Student: How does a binder grip a surface where arginines and glutamates crowd around a few hydrophobic side chains? The target is a DUF2795 domain-containing protein from Actinomycetota, and the binder is an antibody Fv.

Target: MTGARVSLLRWLRRQLAQPLPVCERLEAAVANDDPDEVLRLLERFEFSPPQRRHVEQLLRAWQEERGRS

Starting design: VH: QVQLVQSGAEVKKPGSSVKVSCKASGGTFDIPNIGWVRQAPGQGLEWMGVIVPVEGKTDYPQRFQGRVTITADESTATAYMELRSLRSDDTAVYYCARIKRGFLNTPVKDYWGQGTLVTVSS VL: DIQMTQSPSSLSASVGDRVTITCRASDMIEDYLNWYQHKPGEAPKLLIYSASNLQTGVPSRFSGSGSGTDFTLTINNLQPEDFATYYCQQLYGGPYSFGGGTKVEIK

Modelled complex:
């Protein structure tokens, strides 16, 4: 698992400090390199504007890493 | 296609309660965040609250605090809005709507139920 | 709670006109503002999301602008189907309040 995905997982674990089944699905989607599923699952949460901007930065970094492959 | 289908019209007496259902169907079985909006005759749209099922969160305007309860049942993909202690000025069309915020240029789609007329009269 | 003040409450216009509707938020809401069109007997329809982004299928004669507290919906070249009531809604902080609405009527 590469740097962008590790950073995203680390951040999500800090923000979503709840042991919910949807959080497990979200982490699995990140680990499985499945950004479409991640985008779908993120919409089920209510992020503050700063949180939303930060997760989008991490998602863009992931997209860029995938595009280089 | 995702659709939101609401329960039928209701006639209620003052002091009673009403519970409107909103079933999400026609897509992947994941209940979205569901907001509730009403419009009384001759009035504007009024926000009543939202349920965020995966976080177990609700958010209500102060004017409805204590009178409204919004719930969701993920197993049936159905949200509910209950309004208690009904008054004649609660007569309105009640809508449910899927709250969605796209990430990374994802197109935003709005989905609205067909509306439920609730009439409160003696 | 964040209050949304919409003006004017109504306006009269002719086909082909340019109309402008404003919303002001009581608190800073960045660009977390949607515009809706609402016609009697129908559910509201999203026109503009995040202050300035045109929803798919909405004609380009509709545009939105603003950020922070002051927002504007503009309809250029008004068409017969545009006679409706328009609402802004903030999505910055719950409860997600609406403006009071602007009824656009035929002159």
């Amino acid at each position: 698992m590469t740097g962008a995905r590790v950073s995203l997982l680390r951040w999500l674990r800090r923000q979503l400090a709840q042991p919910l089944p949807v959080c497990e699905r979200l982490e699995a989607a990140v680990a499985n390199d499945d950004p479409d599923e991640v985008l779908r699952l993120l919409e089920r949460f209510e992020f503050s504007p700063p949180q939303r901007r930060h997760v989008e930065q991490l998602l863009r970094a992931w997209q860029e890493e995938r595009g280089r492959s | 296609q995702v659709q939101l289908v609401q329960s039928g019209a209701e006639v209620k007496k003052p002091g009673s309660s009403v519970k409107v259902s909103c079933k999400a169907s026609g897509g992947t079985f994941d209940i979205p965040n569901i907001g509730w909006v009403r419009q009384a005759p001759g009035q504007g749209l009024e926000w009543m609250g939202v349920i965020v099922p995966v976080e177990g969160k609700t958010d209500y305007p102060q004017r409805f605090q204590g009178r409204v309860t919004i719930t969701a049942d993920e197993s049936t993909a159905t949200a509910y809005m209950e309004l208690r202690s009904l008054r004649s000025d609660d007569t309105a069309v009640y809508y449910c709507a899927r709250i969605k915020r796209g990430f990374l240029n994802t197109p935003v789609k709005d989905y609205w139920g067909q509306g439920t007329l609730v009439t409160v009269s003696s | 709670d964040i209050q949304m003040t919409q003006s004017p409450s109504s306006l009269s216009a002719s086909v082909g006109d340019r109309v402008t509707i404003t919303c002001r938020a009581s608190d800073m809401i960045e660009d977390y503002l949607n515009w809706y069109q609402h016609k009697p007997g129908e559910a509201p329809k999203l026109l503009i999301y995040s202050a300035s982004n045109l929803q798919t299928g909405v004609p380009s004669r509709f545009s939105g602008s603003g950020s922070g507290t002051d927002f504007t919906l503009t309809i250029n070249n008004l068409q017969p189907e545009d006679f409706a009531t328009y609402y802004c809604q903030q999505l910055y902080g719950g409860p997600y309040s609406f403006g009071g609405g602007t009824k656009v009527e035929i002159k």

Tutor: It must pair charges while fitting nonpolar groups between them. Every structure and effect here is predicted, with no binding measurements involved. Numbering is sequential along each chain, and residues without a heavy-chain or light-chain label are the target's. The best design so far is the incumbent.

Student: Does the binder bind better with heavy-chain I31F, V54N and F103I?

Tutor: No, it is predicted to bind worse. Heavy-chain F103, in CDR-H3, nestles among L42, E43, F47, R52, V55 and E56, whereas isoleucine reaches only L39. Heavy-chain N54 keeps F45 but loses V22 and R44. Lost packing probably outweighs gains such as heavy-chain F31's backbone hydrogen bond to R44.

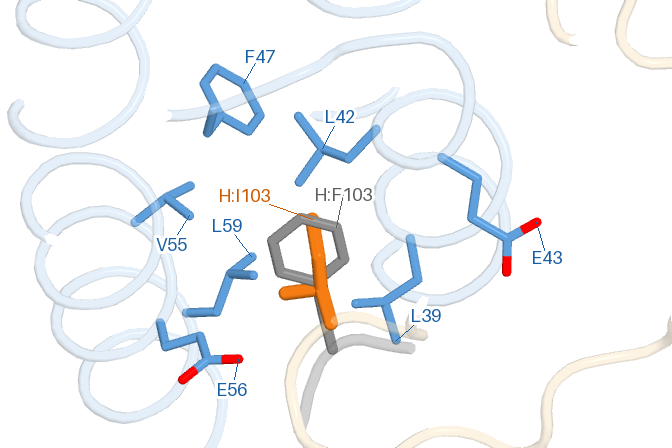
Heavy-chain F103I near L39 and F47, with the old side chain gray, the new orange and target residues blue. Only one of the repeated predictions is pictured each time, with dashes for its possible hydrogen bonds; the discussion ignores those that don't recur across predictions.

Student: Is complex formation favoured by heavy-chain F103W with light-chain E30L and Y32L?

Tutor: It is strongly disfavoured, and the prediction yields no reliable pose. Leucine cannot replace light-chain E30's salt bridge to R53, and light-chain Y32's ring leaves P49 and R52. Any of the changes could be responsible.

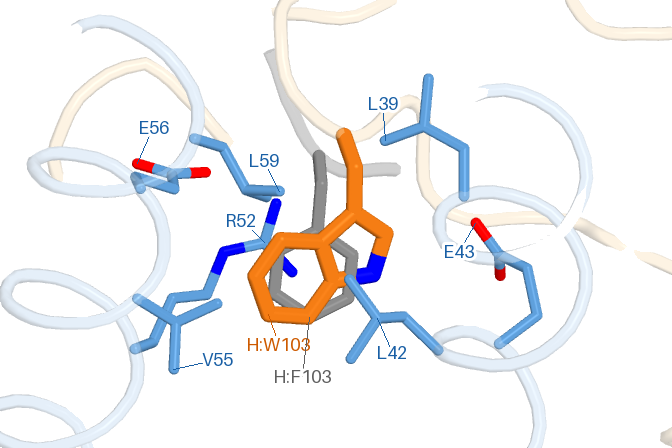
Heavy-chain F103W near L42, R52 and V55.

Student: If the incumbent acquires heavy-chain G102R and F103H with light-chain Y96H, which way would binding move?

Tutor: Sharply downward, most likely, with the pose uncertain. Heavy-chain G102's backbone bonds to R52, so arginine there may bring crowding and repulsion. Light-chain Y96's hydrogen bond to E46 is also at risk.

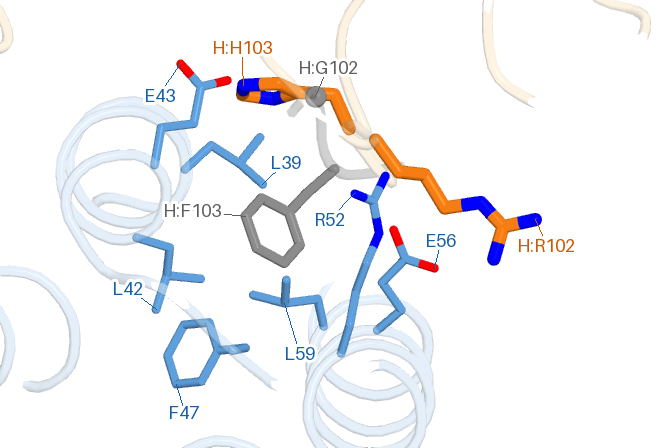
Heavy-chain F103H and G102R overlaid on the earlier pose, near E43 and R52.

Student: What do heavy-chain D30Y, N33L and F103I do to binding?

Tutor: They are predicted to weaken it greatly, leaving no dependable structure. Heavy-chain D30, in CDR-H1, pairs with R25 and R44. Tyrosine removes that charge just as isoleucine removes the CDR-H3 ring.

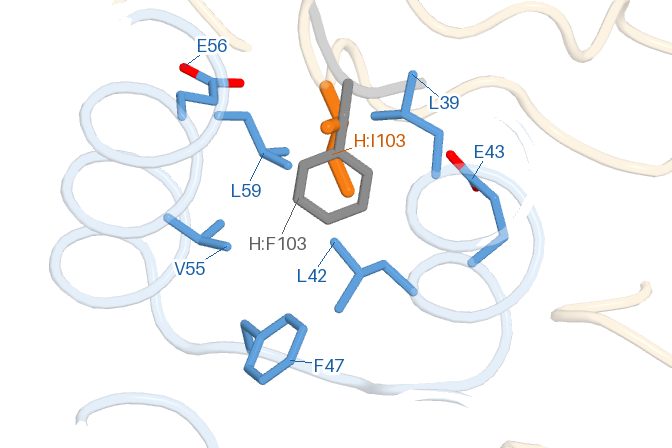
Heavy-chain F103I near L42, F47 and V55.

Student: What happens to affinity with heavy-chain G102Y, F103W and L104W?

Tutor: Predicted affinity falls. Heavy-chain W103 keeps most of phenylalanine's neighbours, but heavy-chain Y102 loses the backbone bond to R52. Heavy-chain W104 gives up E56 and L59, lying against R60 and Q63, so the loop seems to seat less well.

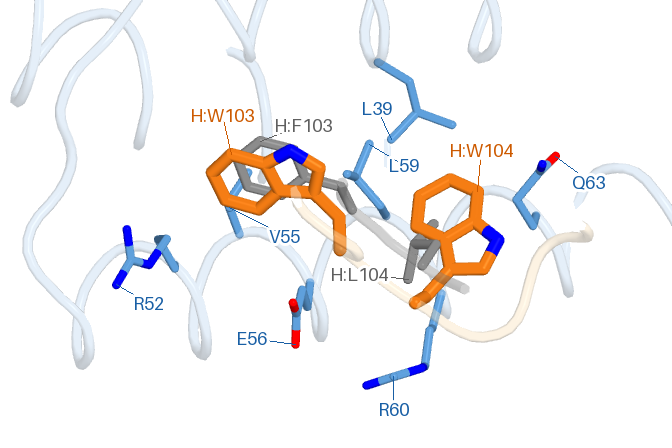
Heavy-chain F103W and L104W near E56, L59 and R60.

Student: Does it bind better with heavy-chain D30T and R101G?

Tutor: No, far worse in the prediction, with no settled pose. Threonine cannot salt-bridge R25 or R44. Glycine removes a like charge near R52, but also the packing against it, and may loosen the loop.

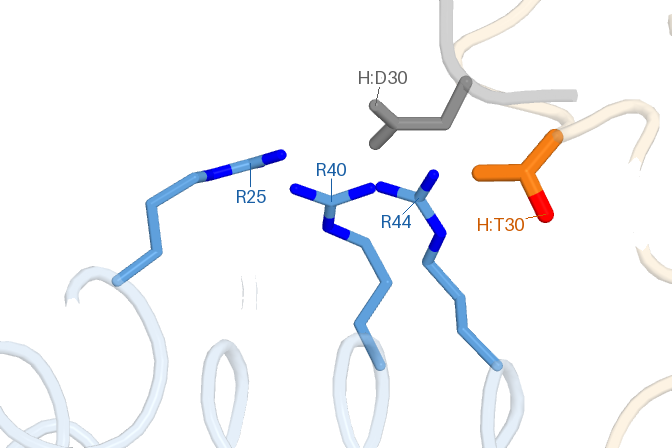
Heavy-chain D30T overlaid on the earlier pose, near R25, R40 and R44.

Student: Do heavy-chain R101N and F103Y with light-chain E30Q favour the complex?

Tutor: They strongly disfavour the modelled complex, whose arrangement becomes unclear. Glutamine forfeits the charge pairing with R53, asparagine shortens a side chain resting on R52, and tyrosine brings a hydroxyl to partly nonpolar surroundings.

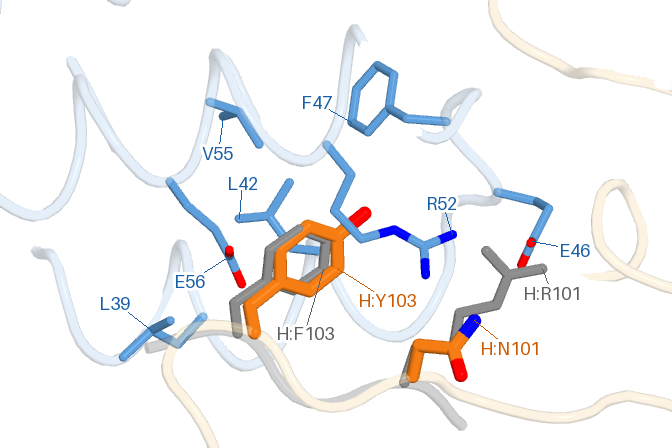
Heavy-chain F103Y and R101N near F47 and R52.

Student: Where would binding go with heavy-chain G102Y and light-chain Y92V?

Tutor: Steeply downward, most likely, without a trustworthy pose. Light-chain Y92's ring leaves P49, and the glycine by R52 gains bulk. The earlier mutant with heavy-chain G102Y still docks, so that change alone may not explain this.

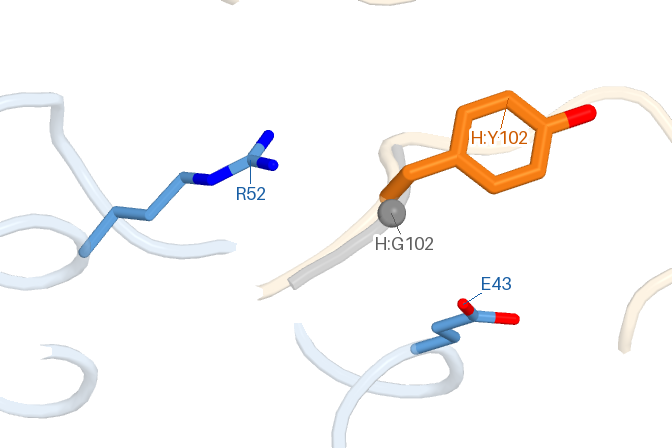
Heavy-chain G102Y near E43 and R52.

Student: What do heavy-chain D30E and K100S do?

Tutor: They strengthen predicted binding, and this mutant becomes the incumbent. Glutamate keeps the salt bridges to R25 and R44 and adds R40, plausibly through its longer reach. Serine hydrogen-bonds to E43, where lysine only rested against it. Heavy-chain N33 and R101 also gain bonds to E43. Neither change can claim the credit alone.

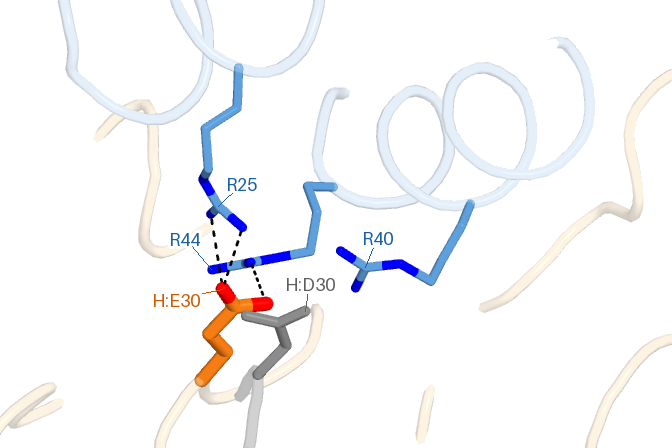
Heavy-chain D30E near R25, R40 and R44.

Student: What happens to affinity with heavy-chain V54W and light-chain Y32F?

Tutor: Computed affinity falls. Tryptophan, in CDR-H2, adds L20, C23 and a bond to R44's backbone, while light-chain F32 still touches R52. The contacts do not explain the decline.

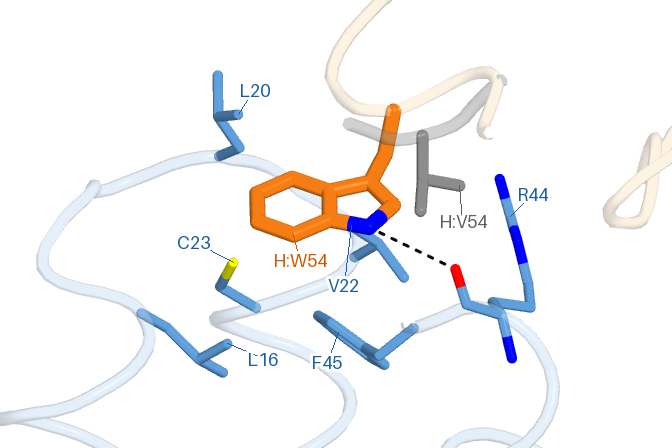
Heavy-chain V54W near L20, V22 and F45.

Student: Is binding better with heavy-chain E30K and L104H?

Tutor: No, it is expected to be much worse. Lysine puts a positive charge by R25, R40 and R44, and those salt bridges vanish. Histidine keeps the backbone bond to E56 but loses leucine's packing on E56, L59 and R60.

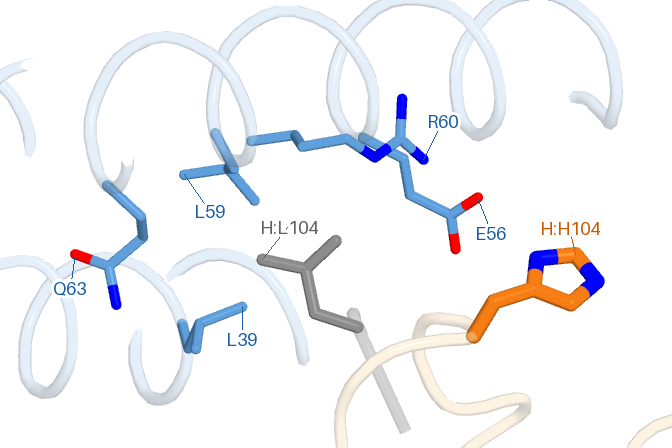
Heavy-chain L104H near E56, L59 and R60.

Student: Is complex formation favoured or disfavoured by heavy-chain F29S, V52F and S100Q?

Tutor: Neither; predicted formation is about the same, so the incumbent stays. Heavy-chain position 29 makes no lasting contact, and phenylalanine covers F45 and E46 as valine does. Glutamine trades serine's hydrogen bond to E43 for packing. Heavy-chain R101's salt bridge switches from E46 to E43, perhaps compensating.

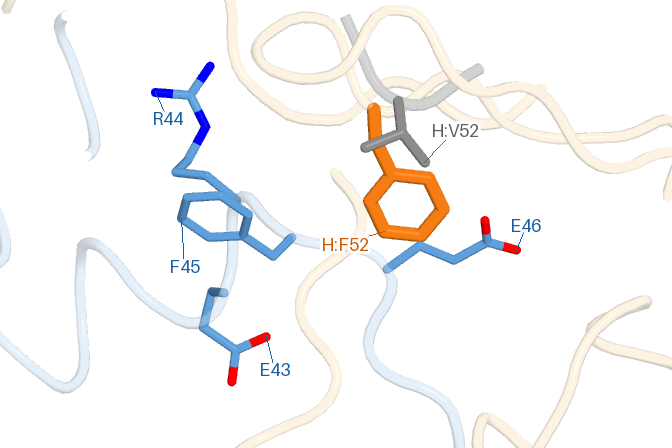
Heavy-chain V52F near F45 and E46.

Student: Which way would heavy-chain F103S and L104N move binding?

Tutor: Far downward, most likely, with no convincing pose. These smaller, polar residues presumably cannot cover L42, F47, V55 and L59 as the hydrophobic pair does.

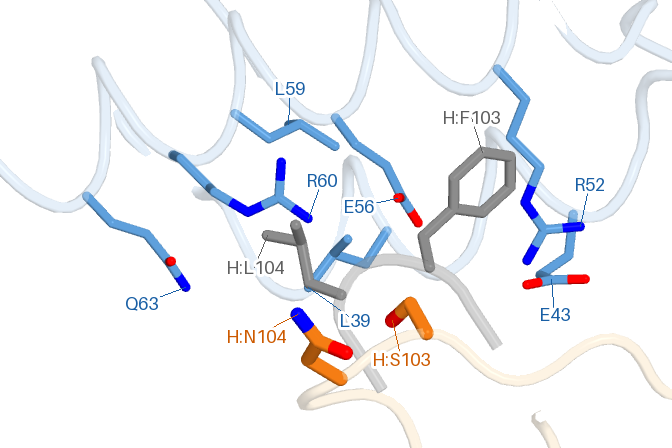
Heavy-chain F103S and L104N overlaid on the earlier pose, near E56 and L59.

Student: What do heavy-chain F103Y and L104F do?

Tutor: They greatly weaken modelled binding. Tyrosine keeps most contacts but loses V55. Heavy-chain F104 lies against R60 and Q63, as tryptophan does, abandoning L59 and the backbone bond to E56. Shape seems to matter alongside hydrophobicity.

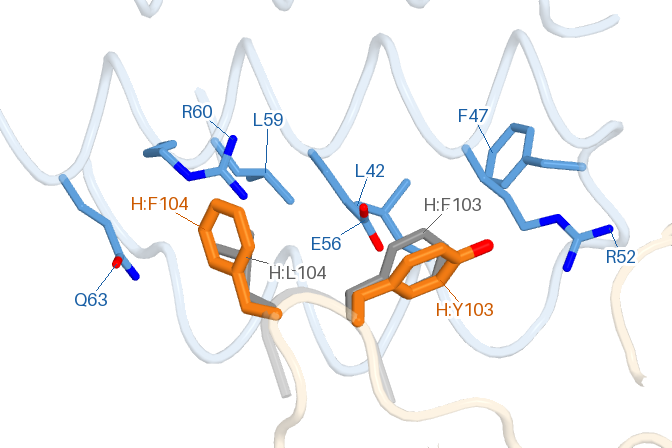
Heavy-chain F103Y and L104F near F47, L59 and R60.

Student: What happens to affinity with heavy-chain N33Y, R101Q and F103S?

Tutor: Predicted affinity plunges, and the pose is unresolved. The changes remove the asparagine bonded to E43's backbone, the arginine now paired with E46, and the central ring, so blame cannot be apportioned.

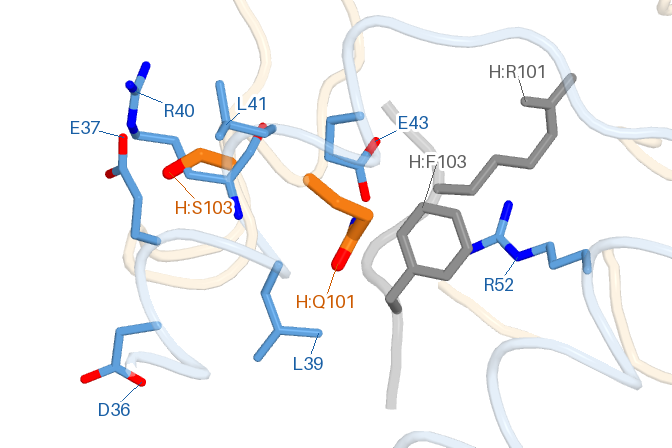
Heavy-chain F103S and R101Q overlaid on the earlier pose, near E43 and R52.

Student: Does it bind better with light-chain Y32S and Y92S?

Tutor: No, the prediction is worse. Light-chain S32 loses R52, and light-chain S92 only grazes P49. Serine keeps a hydroxyl but apparently lacks the ring's reach and surface.

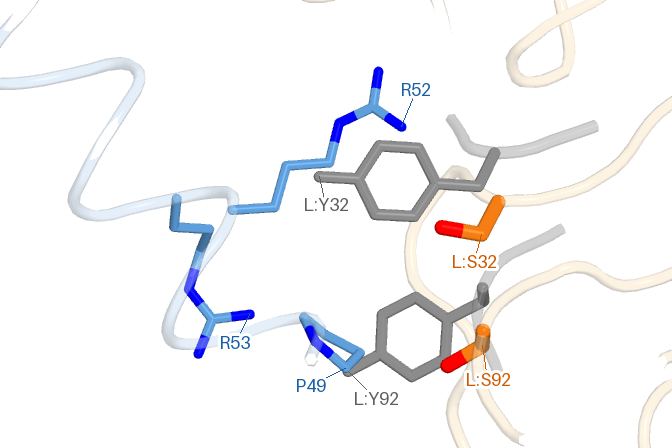
Light-chain Y32S and Y92S near P49 and R52.

Student: Do heavy-chain F29S, P32Y and V54A favour the complex?

Tutor: They favour it in the prediction, giving a new incumbent. Where proline has no lasting contact, tyrosine hydrogen-bonds to R40 and lies against E43 and R44. Alanine keeps V22 and R44 but releases F45, whose backbone now bonds to heavy-chain N33. Serine stays out of contact. Tyrosine is a plausible contributor, though no mutant isolates it.

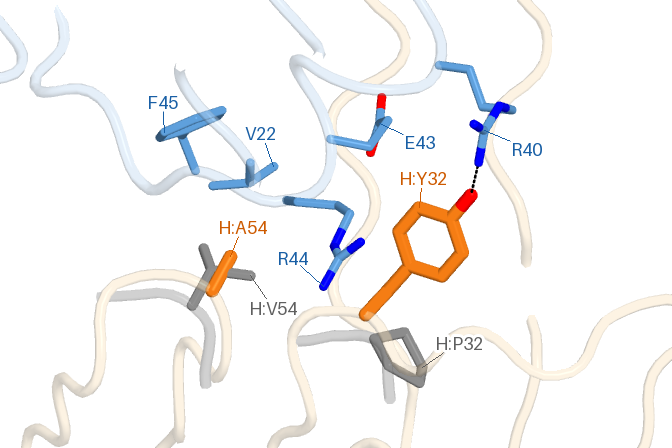
Heavy-chain V54A and P32Y near V22, R40 and R44.

Student: Which design is best overall?

Tutor: This one, carrying heavy-chain F29S, D30E, P32Y, V54A and K100S. It is predicted to bind far better than the start, with a confidently modelled interface.

Final design: VH: QVQLVQSGAEVKKPGSSVKVSCKASGGTSEIYNIGWVRQAPGQGLEWMGVIVPAEGKTDYPQRFQGRVTITADESTATAYMELRSLRSDDTAVYYCARISRGFLNTPVKDYWGQGTLVTVSS VL: DIQMTQSPSSLSASVGDRVTITCRASDMIEDYLNWYQHKPGEAPKLLIYSASNLQTGVPSRFSGSGSGTDFTLTINNLQPEDFATYYCQQLYGGPYSFGGGTKVEIK

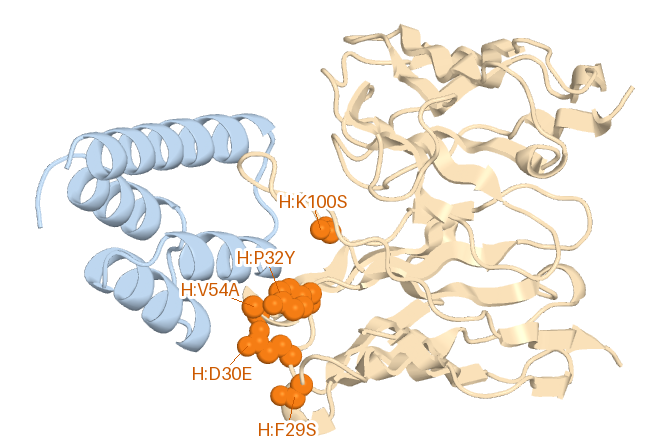
The final complex, with the target pale blue, the binder pale orange and changed side chains as orange spheres.

Student: What does this target want from a binder?

Tutor: The predictions favour heavy-chain F103 against L42, F47 and V55, with heavy-chain L104 against L59. They favour an acid at heavy-chain 30, preferably glutamate, facing R25, R40 and R44, with heavy-chain Y32 alongside. Around E43 and E46 they favour polar partners such as heavy-chain N33, S100 and R101, with glycine at heavy-chain 102 and a small nonpolar residue at heavy-chain 54. Light-chain Y32 and Y92 cover P49 and R52, while light-chain E30 pairs with R53.

These are inferences from combined changes. On that basis, the predictions argue against removing or reversing the acids that face arginines, shrinking the light-chain rings, and making the hydrophobic CDR-H3 pair bulkier or more polar.